Side-chain requirements of a minibinder for Bcl-2-like protein 15

The target was Bcl-2-like protein 15 from the swift subfamily Apodinae, possibly a single domain of it. The site comprised a largely helical stretch bearing both acidic and hydrophobic side chains, together with a neighbouring loop and its flanking helices. All structures and outcomes described here were computed, and experiments might show different effects on binding.

Target sequence: MTTFEKQTECVVEALFSDLFSEDETQCRSLETDCGGPAQAASEPPPAFDPVLVASRLRRMGDQCNLDFERVSSKDLAEVLEGKMEKFEAAVGSLSSTWSAQNPEMAYEIAFLSVSVKLIMHVAKKIPAMVHPHQLIQVINGNPQVRSYIEARGGWENLEN

Starting binder sequence: SLSYLARKAITAEAVRNMRILFEGSGDEEGERYWRELANIDVDDPKFRRLAIETIFYLDSVKDVNRVILDRAQRSLIRLFQ

Computed backbone of the complex, before any changes:
Amino acid sequence: MTTFEKQTECVVEALFSDLFSEDETQCRSLETDCGGPAQAASEPPPAFDPVLVASRLRRMGDQCNLDFERVSSKDLAEVLEGKMEKFEAAVGSLSSTWSAQNPEMAYEIAFLSVSVKLIMHVAKKIPAMVHPHQLIQVINGNPQVRSYIEARGGWENLEN
Amino acid sequence: SLSYLARKAITAEAVRNMRILFEGSGDEEGERYWRELANIDVDDPKFRRLAIETIFYLDSVKDVNRVILDRAQRSLIRLFQ
Repeated sequence: MTTFEKQTECVVEALFSDLFSEDETQCRSLETDCGGPAQAASEPPPAFDPVLVASRLRRMGDQCNLDFERVSSKDLAEVLEGKMEKFEAAVGSLSSTWSAQNPEMAYEIAFLSVSVKLIMHVAKKIPAMVHPHQLIQVINGNPQVRSYIEARGGWENLEN
Repeated sequence: SLSYLARKAITAEAVRNMRILFEGSGDEEGERYWRELANIDVDDPKFRRLAIETIFYLDSVKDVNRVILDRAQRSLIRLFQ
């Protein structure tokens, strides 16, 4: 398993943790002055922060305006019945549609946005039928998306 | 884990609400779904697939009584809790 593939797992697991965490709606004490200067712990590590990357993926999915209510209910059912080939095919078809509607967006960004949106759409209705491995396999099984992300310096450089 | 009788009762409730929405409405797909659900045994290996298809079909339906639609959909979703 490559470093990229392992990072994908971390990012997707963080995304699912965020999707199913209900206590994060409370932002009561968001104090922006956390920049306490006493923190001189040494050099900042080169941060692969899967929580931050997952939040970017979630935003990308939220911004996907593809009307999933018009997606074939038959196709969605096939996705949920755990056929990875069907999941990959559905993502590919929807990504082509979304990319065509947003010609300035890189196809690989459209693919990621649609993949996340599809998972979020299903999770909203039948959360017990969604698993992190579905999204992990779709991303790690797509060499075009991997090459795109690696060429841009990896997951932590994913920008919207 | 729901019993056979509970799954049958939940499905019948969904069918009843879908029938109100779709019977005679001209929505051929909606009518097909409630008729298929009404005639399938809840232990049939194709039942889960049909219930899932129906849940997402109901997401696509417009211009119907929203309370009845939500009731039908929630009933079907309970099969997967």

The 81-residue binder approached the site mainly through helix 3, with support from helix 4. Each trial introduced mutations into the baseline, the best design up to that point, and was compared with it.

(1) Glu53→Leu/Asp59→Glu likely disfavored complex formation. In the baseline, Glu53 on helix 3 lay against target Ser73, Lys74 and Ala77, while Asp59 on the same helix formed a salt bridge with target Lys125. The variant could not be placed reliably on the target. Losing an acid beside Lys74 or lengthening the one facing Lys125 might have been responsible, but the two could not be separated.

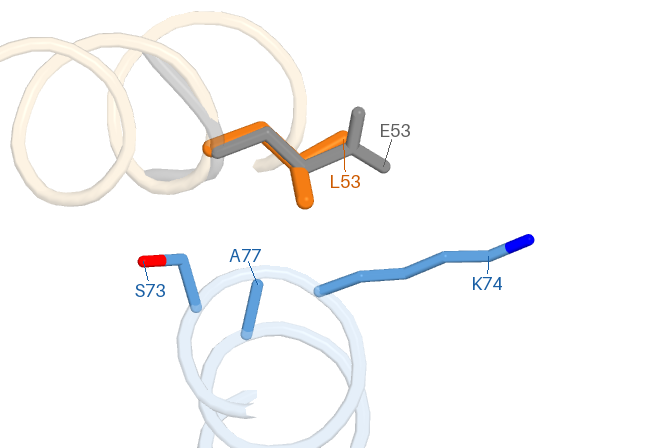
Glu53→Leu beside target Ser73, Lys74 and Ala77, with the old side chain in gray, the new one in orange and target residues in blue. These views use one predicted model apiece and draw its polar contacts as dashes; the text goes by what most predictions agree on, which may be fewer bonds.

(2) Grafting Tyr33→Phe onto the baseline left its predicted grip about the same. Tyr33 on helix 2 had hydrogen-bonded to target Ser73, whereas phenylalanine, lacking the hydroxyl, only grazed it. The bond therefore seemed dispensable, and the baseline was kept.

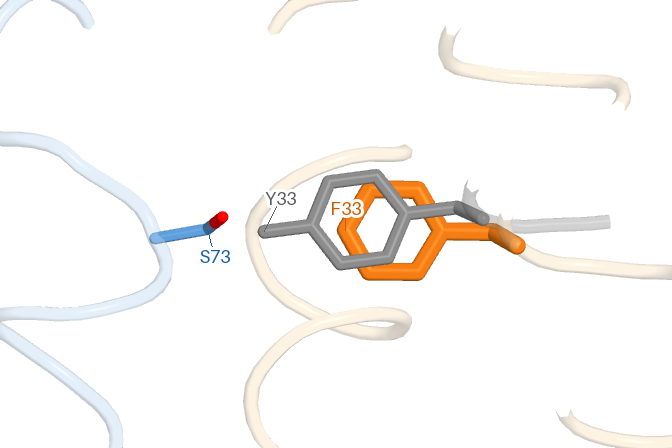
Tyr33→Phe near target Ser73.

(3) With Phe56→Thr, the binder was expected to bind far less tightly. From helix 3, the phenyl ring had nestled among target Ser73, Leu76, Leu80, His121, Val122, Lys125 and Ile126. No dependable binding arrangement emerged with threonine, which was presumably too small and polar to fill this largely hydrophobic pocket.

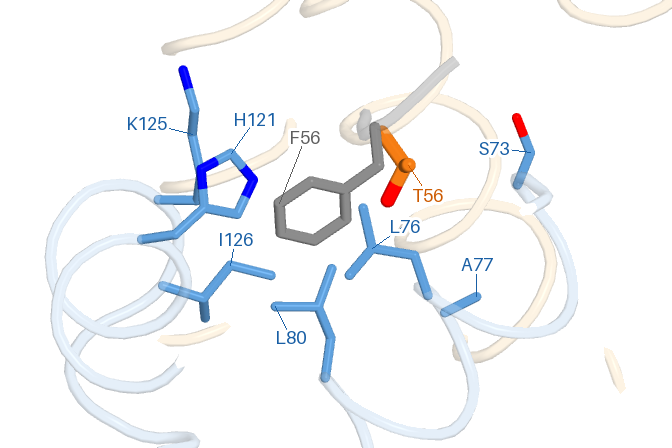
Phe56→Thr among target Ser73, Leu76, Leu80, Lys125 and Ile126.

(4) The verdict on Ile55→Val/Asp59→Arg/Gln73→Val was much poorer predicted binding. Ile55 on helix 3 had rested on target Ile126, while Asp59 and the helix 4 residue Gln73 held target Lys125 by a salt bridge and a hydrogen bond. The variant's position on the target was uncertain. Replacing both polar partners of the lysine, one with a like charge, was a plausible cause, although no mutation was isolated.

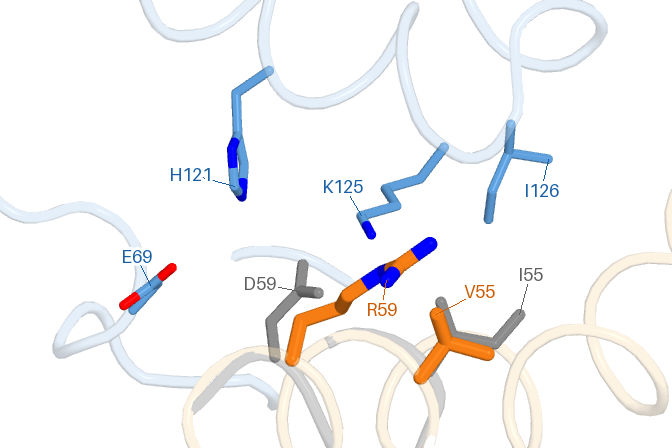
Asp59→Arg and Ile55→Val near target Glu69, His121, Lys125 and Ile126, with the variant laid onto the earlier design's pose.

(5) With Arg49→Gln, the binder likely ranked alongside the baseline. Arg49 on helix 3 had formed a salt bridge with target Glu78; the neutral glutamine merely brushed target Lys74, Ala77, Glu78 and Lys83. The ion pair apparently contributed little, and the mutation was not retained.

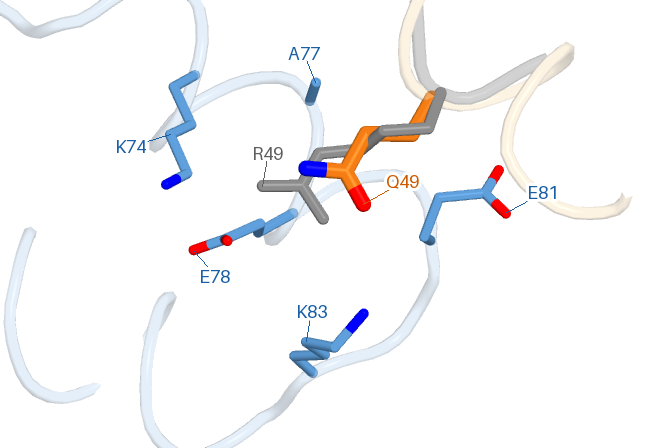
Arg49→Gln near target Lys74, Ala77, Glu78, Glu81 and Lys83.

(6) Ile77→Glu produced roughly equivalent modelled binding. Isoleucine at this helix 4 position had leaned on target Lys125, and glutamate preserved that contact while adding a salt bridge. The cost of stripping water from the charges may have offset the gain, and the baseline stood.

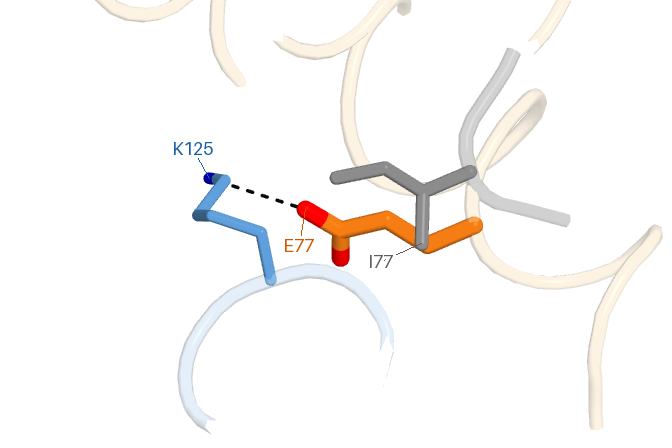
Ile77→Glu beside target Lys125.

(7) Ile77→Trp likely disfavored complex formation strongly. Where isoleucine had fitted against target Lys125, tryptophan left the complex without a well-defined arrangement. Its bulky, rigid ring system may have been too large for the space beside the target's loop.

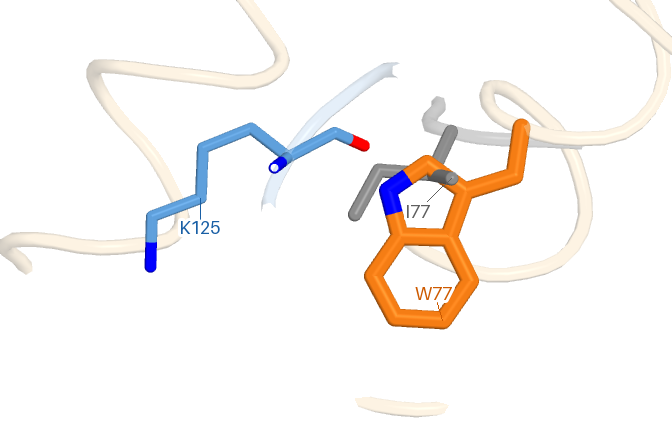
Ile77→Trp beside target Lys125.

(8) Grafting Ile77→Gln onto the baseline improved its predicted grip. Nonpolar contact with target Lys125 gave way to a hydrogen bond with that residue's backbone. A neutral amide may have suited the loop because it could bond there without the desolvation cost of a charge. The gain came although binder Asp59 now lay near the like-charged target Glu69, and the variant became the baseline.

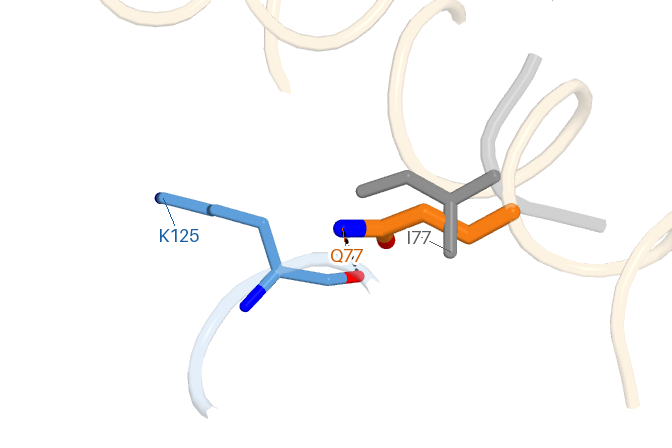
Ile77→Gln beside target Lys125.

(9) With Arg49→Ser/Gln77→Ile, the binder was expected to bind more tightly. Arg49 had touched target Glu78 and Glu81, pairing with the former; serine instead hydrogen-bonded to Glu81. The restored Ile77 exchanged the backbone bond for packing on target Lys125. Elsewhere, binder Ile55 gained contact with Lys125, Phe56 reached target Ala77, and Tyr57 made a backbone hydrogen bond to target Ser73. Binder Tyr33 lost its bond to Ser73, Arg48 its salt bridge to Glu81, and Ile52 its contact with target Ile126. This new baseline differed from the start only by Ser49, suggesting that the small side chain let helix 3 settle more favorably.

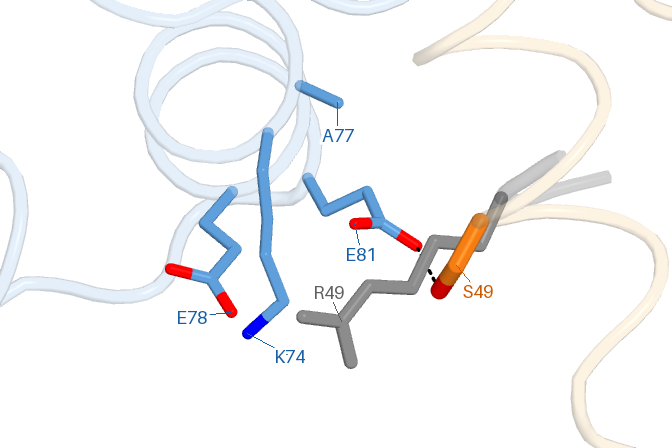
Arg49→Ser near target Lys74, Ala77, Glu78 and Glu81.

(10) The verdict on Tyr57→Phe/Ser60→Arg/Asn65→Asp was improved predicted binding. Ser60 on helix 3 had made no lasting target contact. Arginine reached across to hydrogen-bond with the backbone of target Glu69 and Val71 and with Ser73, while lying against Glu69 and Ser72. Binder position 57 kept its backbone bond to Ser73, and the loop position 65 had no persistent contact before or after. A long side chain rich in hydrogen-bond donors offered a natural explanation, but its share was not isolated. All three mutations were carried forward.

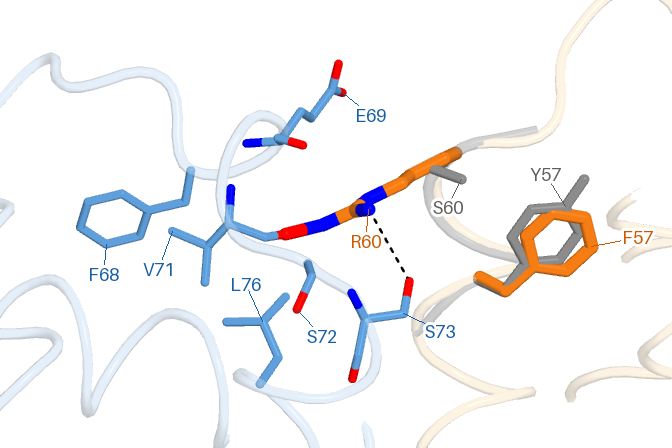
Ser60→Arg and Tyr57→Phe near target Glu69, Val71, Ser72 and Ser73.

(11) With Arg48→Asn/Glu53→Lys, the binder likely ranked far below the baseline. Arg48 on helix 3 had only skimmed target Glu81 and Met129, and asparagine still skimmed Glu81. Lys53 kept the glutamate's contacts with target Ser73 and Lys74 and added Ala77, but placed a positive charge beside Lys74. Binder Ser49 now bonded to Glu81 through backbone instead, Ile52 lost Glu81, and Ile55 lost target Lys125, although Phe56 gained Lys125 and Ile126. Charge repulsion was a possible cause, but neither mutation was tested alone.

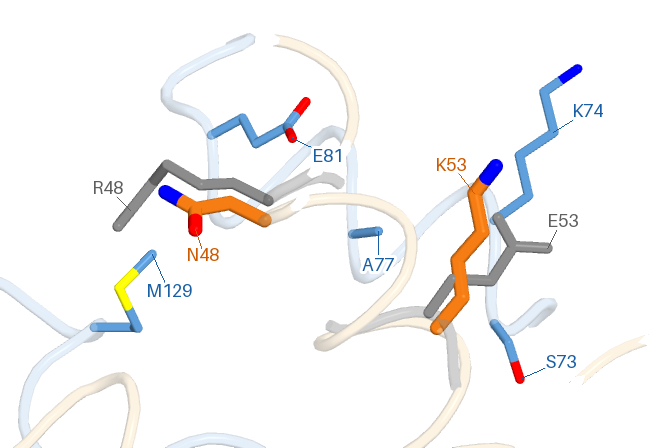
Glu53→Lys and Arg48→Asn near target Ser73, Lys74, Ala77, Glu81 and Met129.

(12) Asp59→Ile produced much looser modelled binding. Isoleucine still touched target Lys125 but could not replace the salt bridge. The binder gained hydrophobic contacts with target Leu80 and Ile126, while Ser49 lost its bond to target Glu81, Ile55 left Lys125 and Phe56 left target Ala77. This single mutation suggested that the aspartate's ion pair mattered more than the added packing.

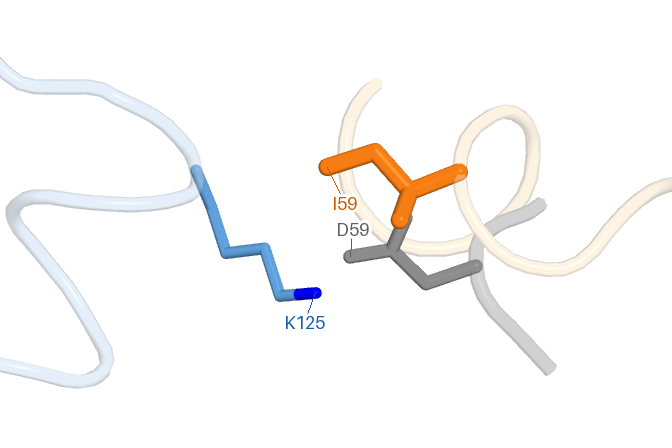
Asp59→Ile beside target Lys125.

(13) Ile55→Glu/Arg60→Thr/Ile77→Tyr likely disfavored complex formation strongly. Both isoleucines had rested on target Lys125, and Arg60 had bonded to target Glu69, Val71 and Ser73. The variant had no reliable placement. Threonine's short reach, a charge at position 55 or another aromatic ring at position 77 could each have contributed.

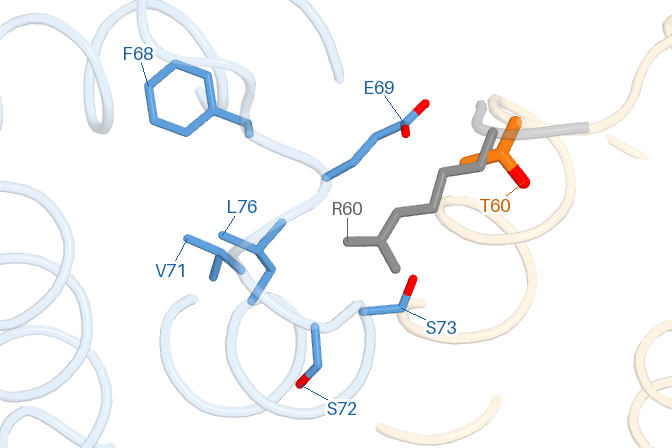
Arg60→Thr near target Glu69, Val71, Ser72 and Ser73.

(14) Grafting Arg48→Tyr/Arg60→Ser/Phe80→Leu onto the baseline greatly loosened its predicted grip. Tyr48 remained marginal to target Glu81, and Ser60 kept none of the arginine's hydrogen bonds. On helix 4, Phe80 had covered target Ile126 and Met129, but leucine reached only Ile126. Binder Ile77 also lost target Lys125, amid shifts along helix 3. The result was consistent with a role for Arg60, although the smaller side chain at position 80 may also have been costly.

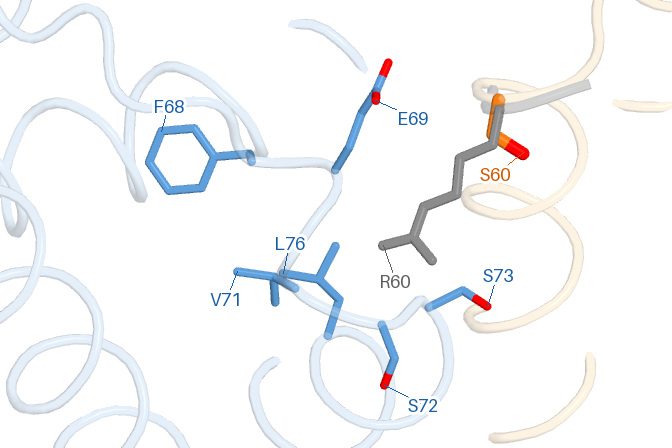
Arg60→Ser near target Glu69, Val71, Ser72 and Ser73.

(15) With Ile55→Pro/Gln73→Arg, the binder was expected to bind far less tightly. Both original side chains had lain against target Lys125, and no convincing complex was obtained without them. Proline could have distorted helix 3, and arginine could have repelled the lysine; the trial did not distinguish these effects.

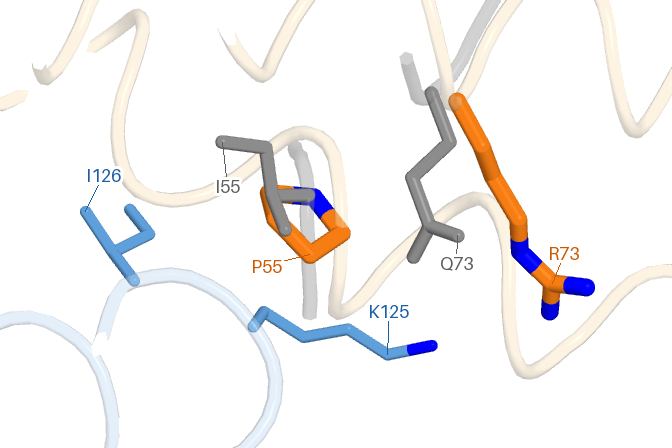
Ile55→Pro and Gln73→Arg near target Lys125 and Ile126, with the variant laid onto the earlier design's pose.

(16) The verdict on Ile52→Met/Phe56→Leu/Ile77→Met was much poorer predicted binding. On helix 3, Met52 kept the isoleucine's contacts with target Glu81 and Met129 and traded Ala77 for Leu80 and Ile126. Leu56 retained target Ser73, Leu76 and Ala77 but fell short of Leu80 and Val122, which phenylalanine had reached. Met77, like isoleucine, lay on target Lys125. An underfilled pocket would agree with trial 3, although the methionines might have shared the responsibility.

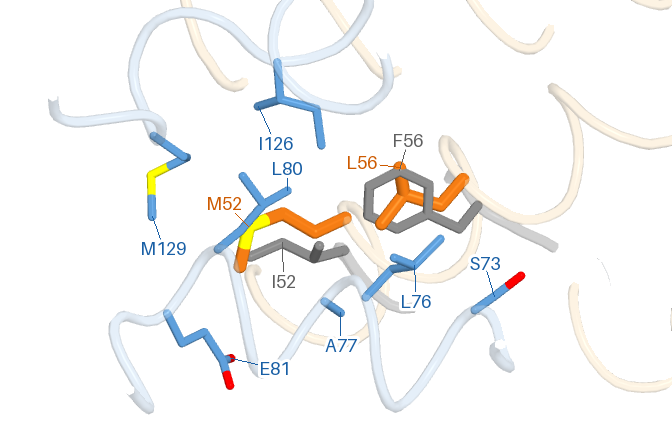
Phe56→Leu and Ile52→Met among target Ser73, Leu76, Ala77, Leu80, Glu81, Ile126 and Met129.

The best design overall was that of trial 10, which differed from the start by Arg49→Ser/Tyr57→Phe/Ser60→Arg/Asn65→Asp. It was predicted to bind far better than the starting design, and its interface was modelled with confidence.

Final binder sequence: SLSYLARKAITAEAVRNMRILFEGSGDEEGERYWRELANIDVDDPKFRSLAIETIFFLDRVKDVDRVILDRAQRSLIRLFQ

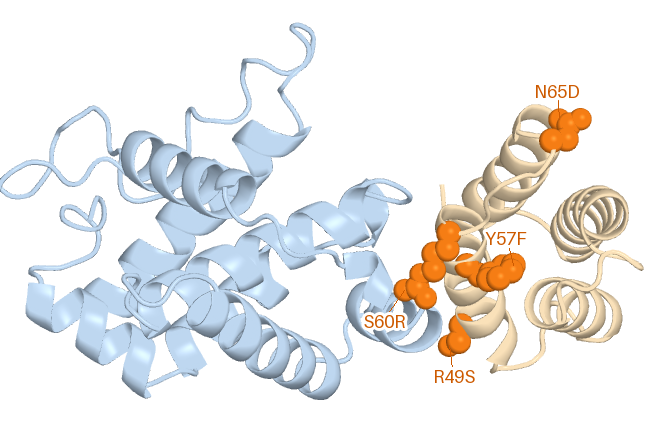
The final complex, with the target in pale blue, the binder in pale orange and side chains differing from the start as orange spheres.

Taken together, the predictions favored a binder with phenylalanine at position 56, filling the pocket formed by target Leu76, Ala77, Leu80 and Val122, and aspartate at 59, paired with target Lys125. They also favored serine at 49, facing target Glu81, and, on evidence from combined mutations, arginine at 60 to reach the backbone of target Glu69 and Val71. Binder position 77 accepted isoleucine or glutamate, and glutamine helped in the starting background. Hydrophobic Ile52, Ile55 and Phe80, acidic Glu53 and polar Gln73 completed the binder's side of the interface, although none was tested singly.

The clearest changes to avoid were a small polar residue at binder position 56, a hydrophobic replacement for Asp59 and tryptophan at 77. Less direct evidence weighed against positive charges beside target Lys74 or Lys125, short side chains at binder position 60 and proline within helix 3.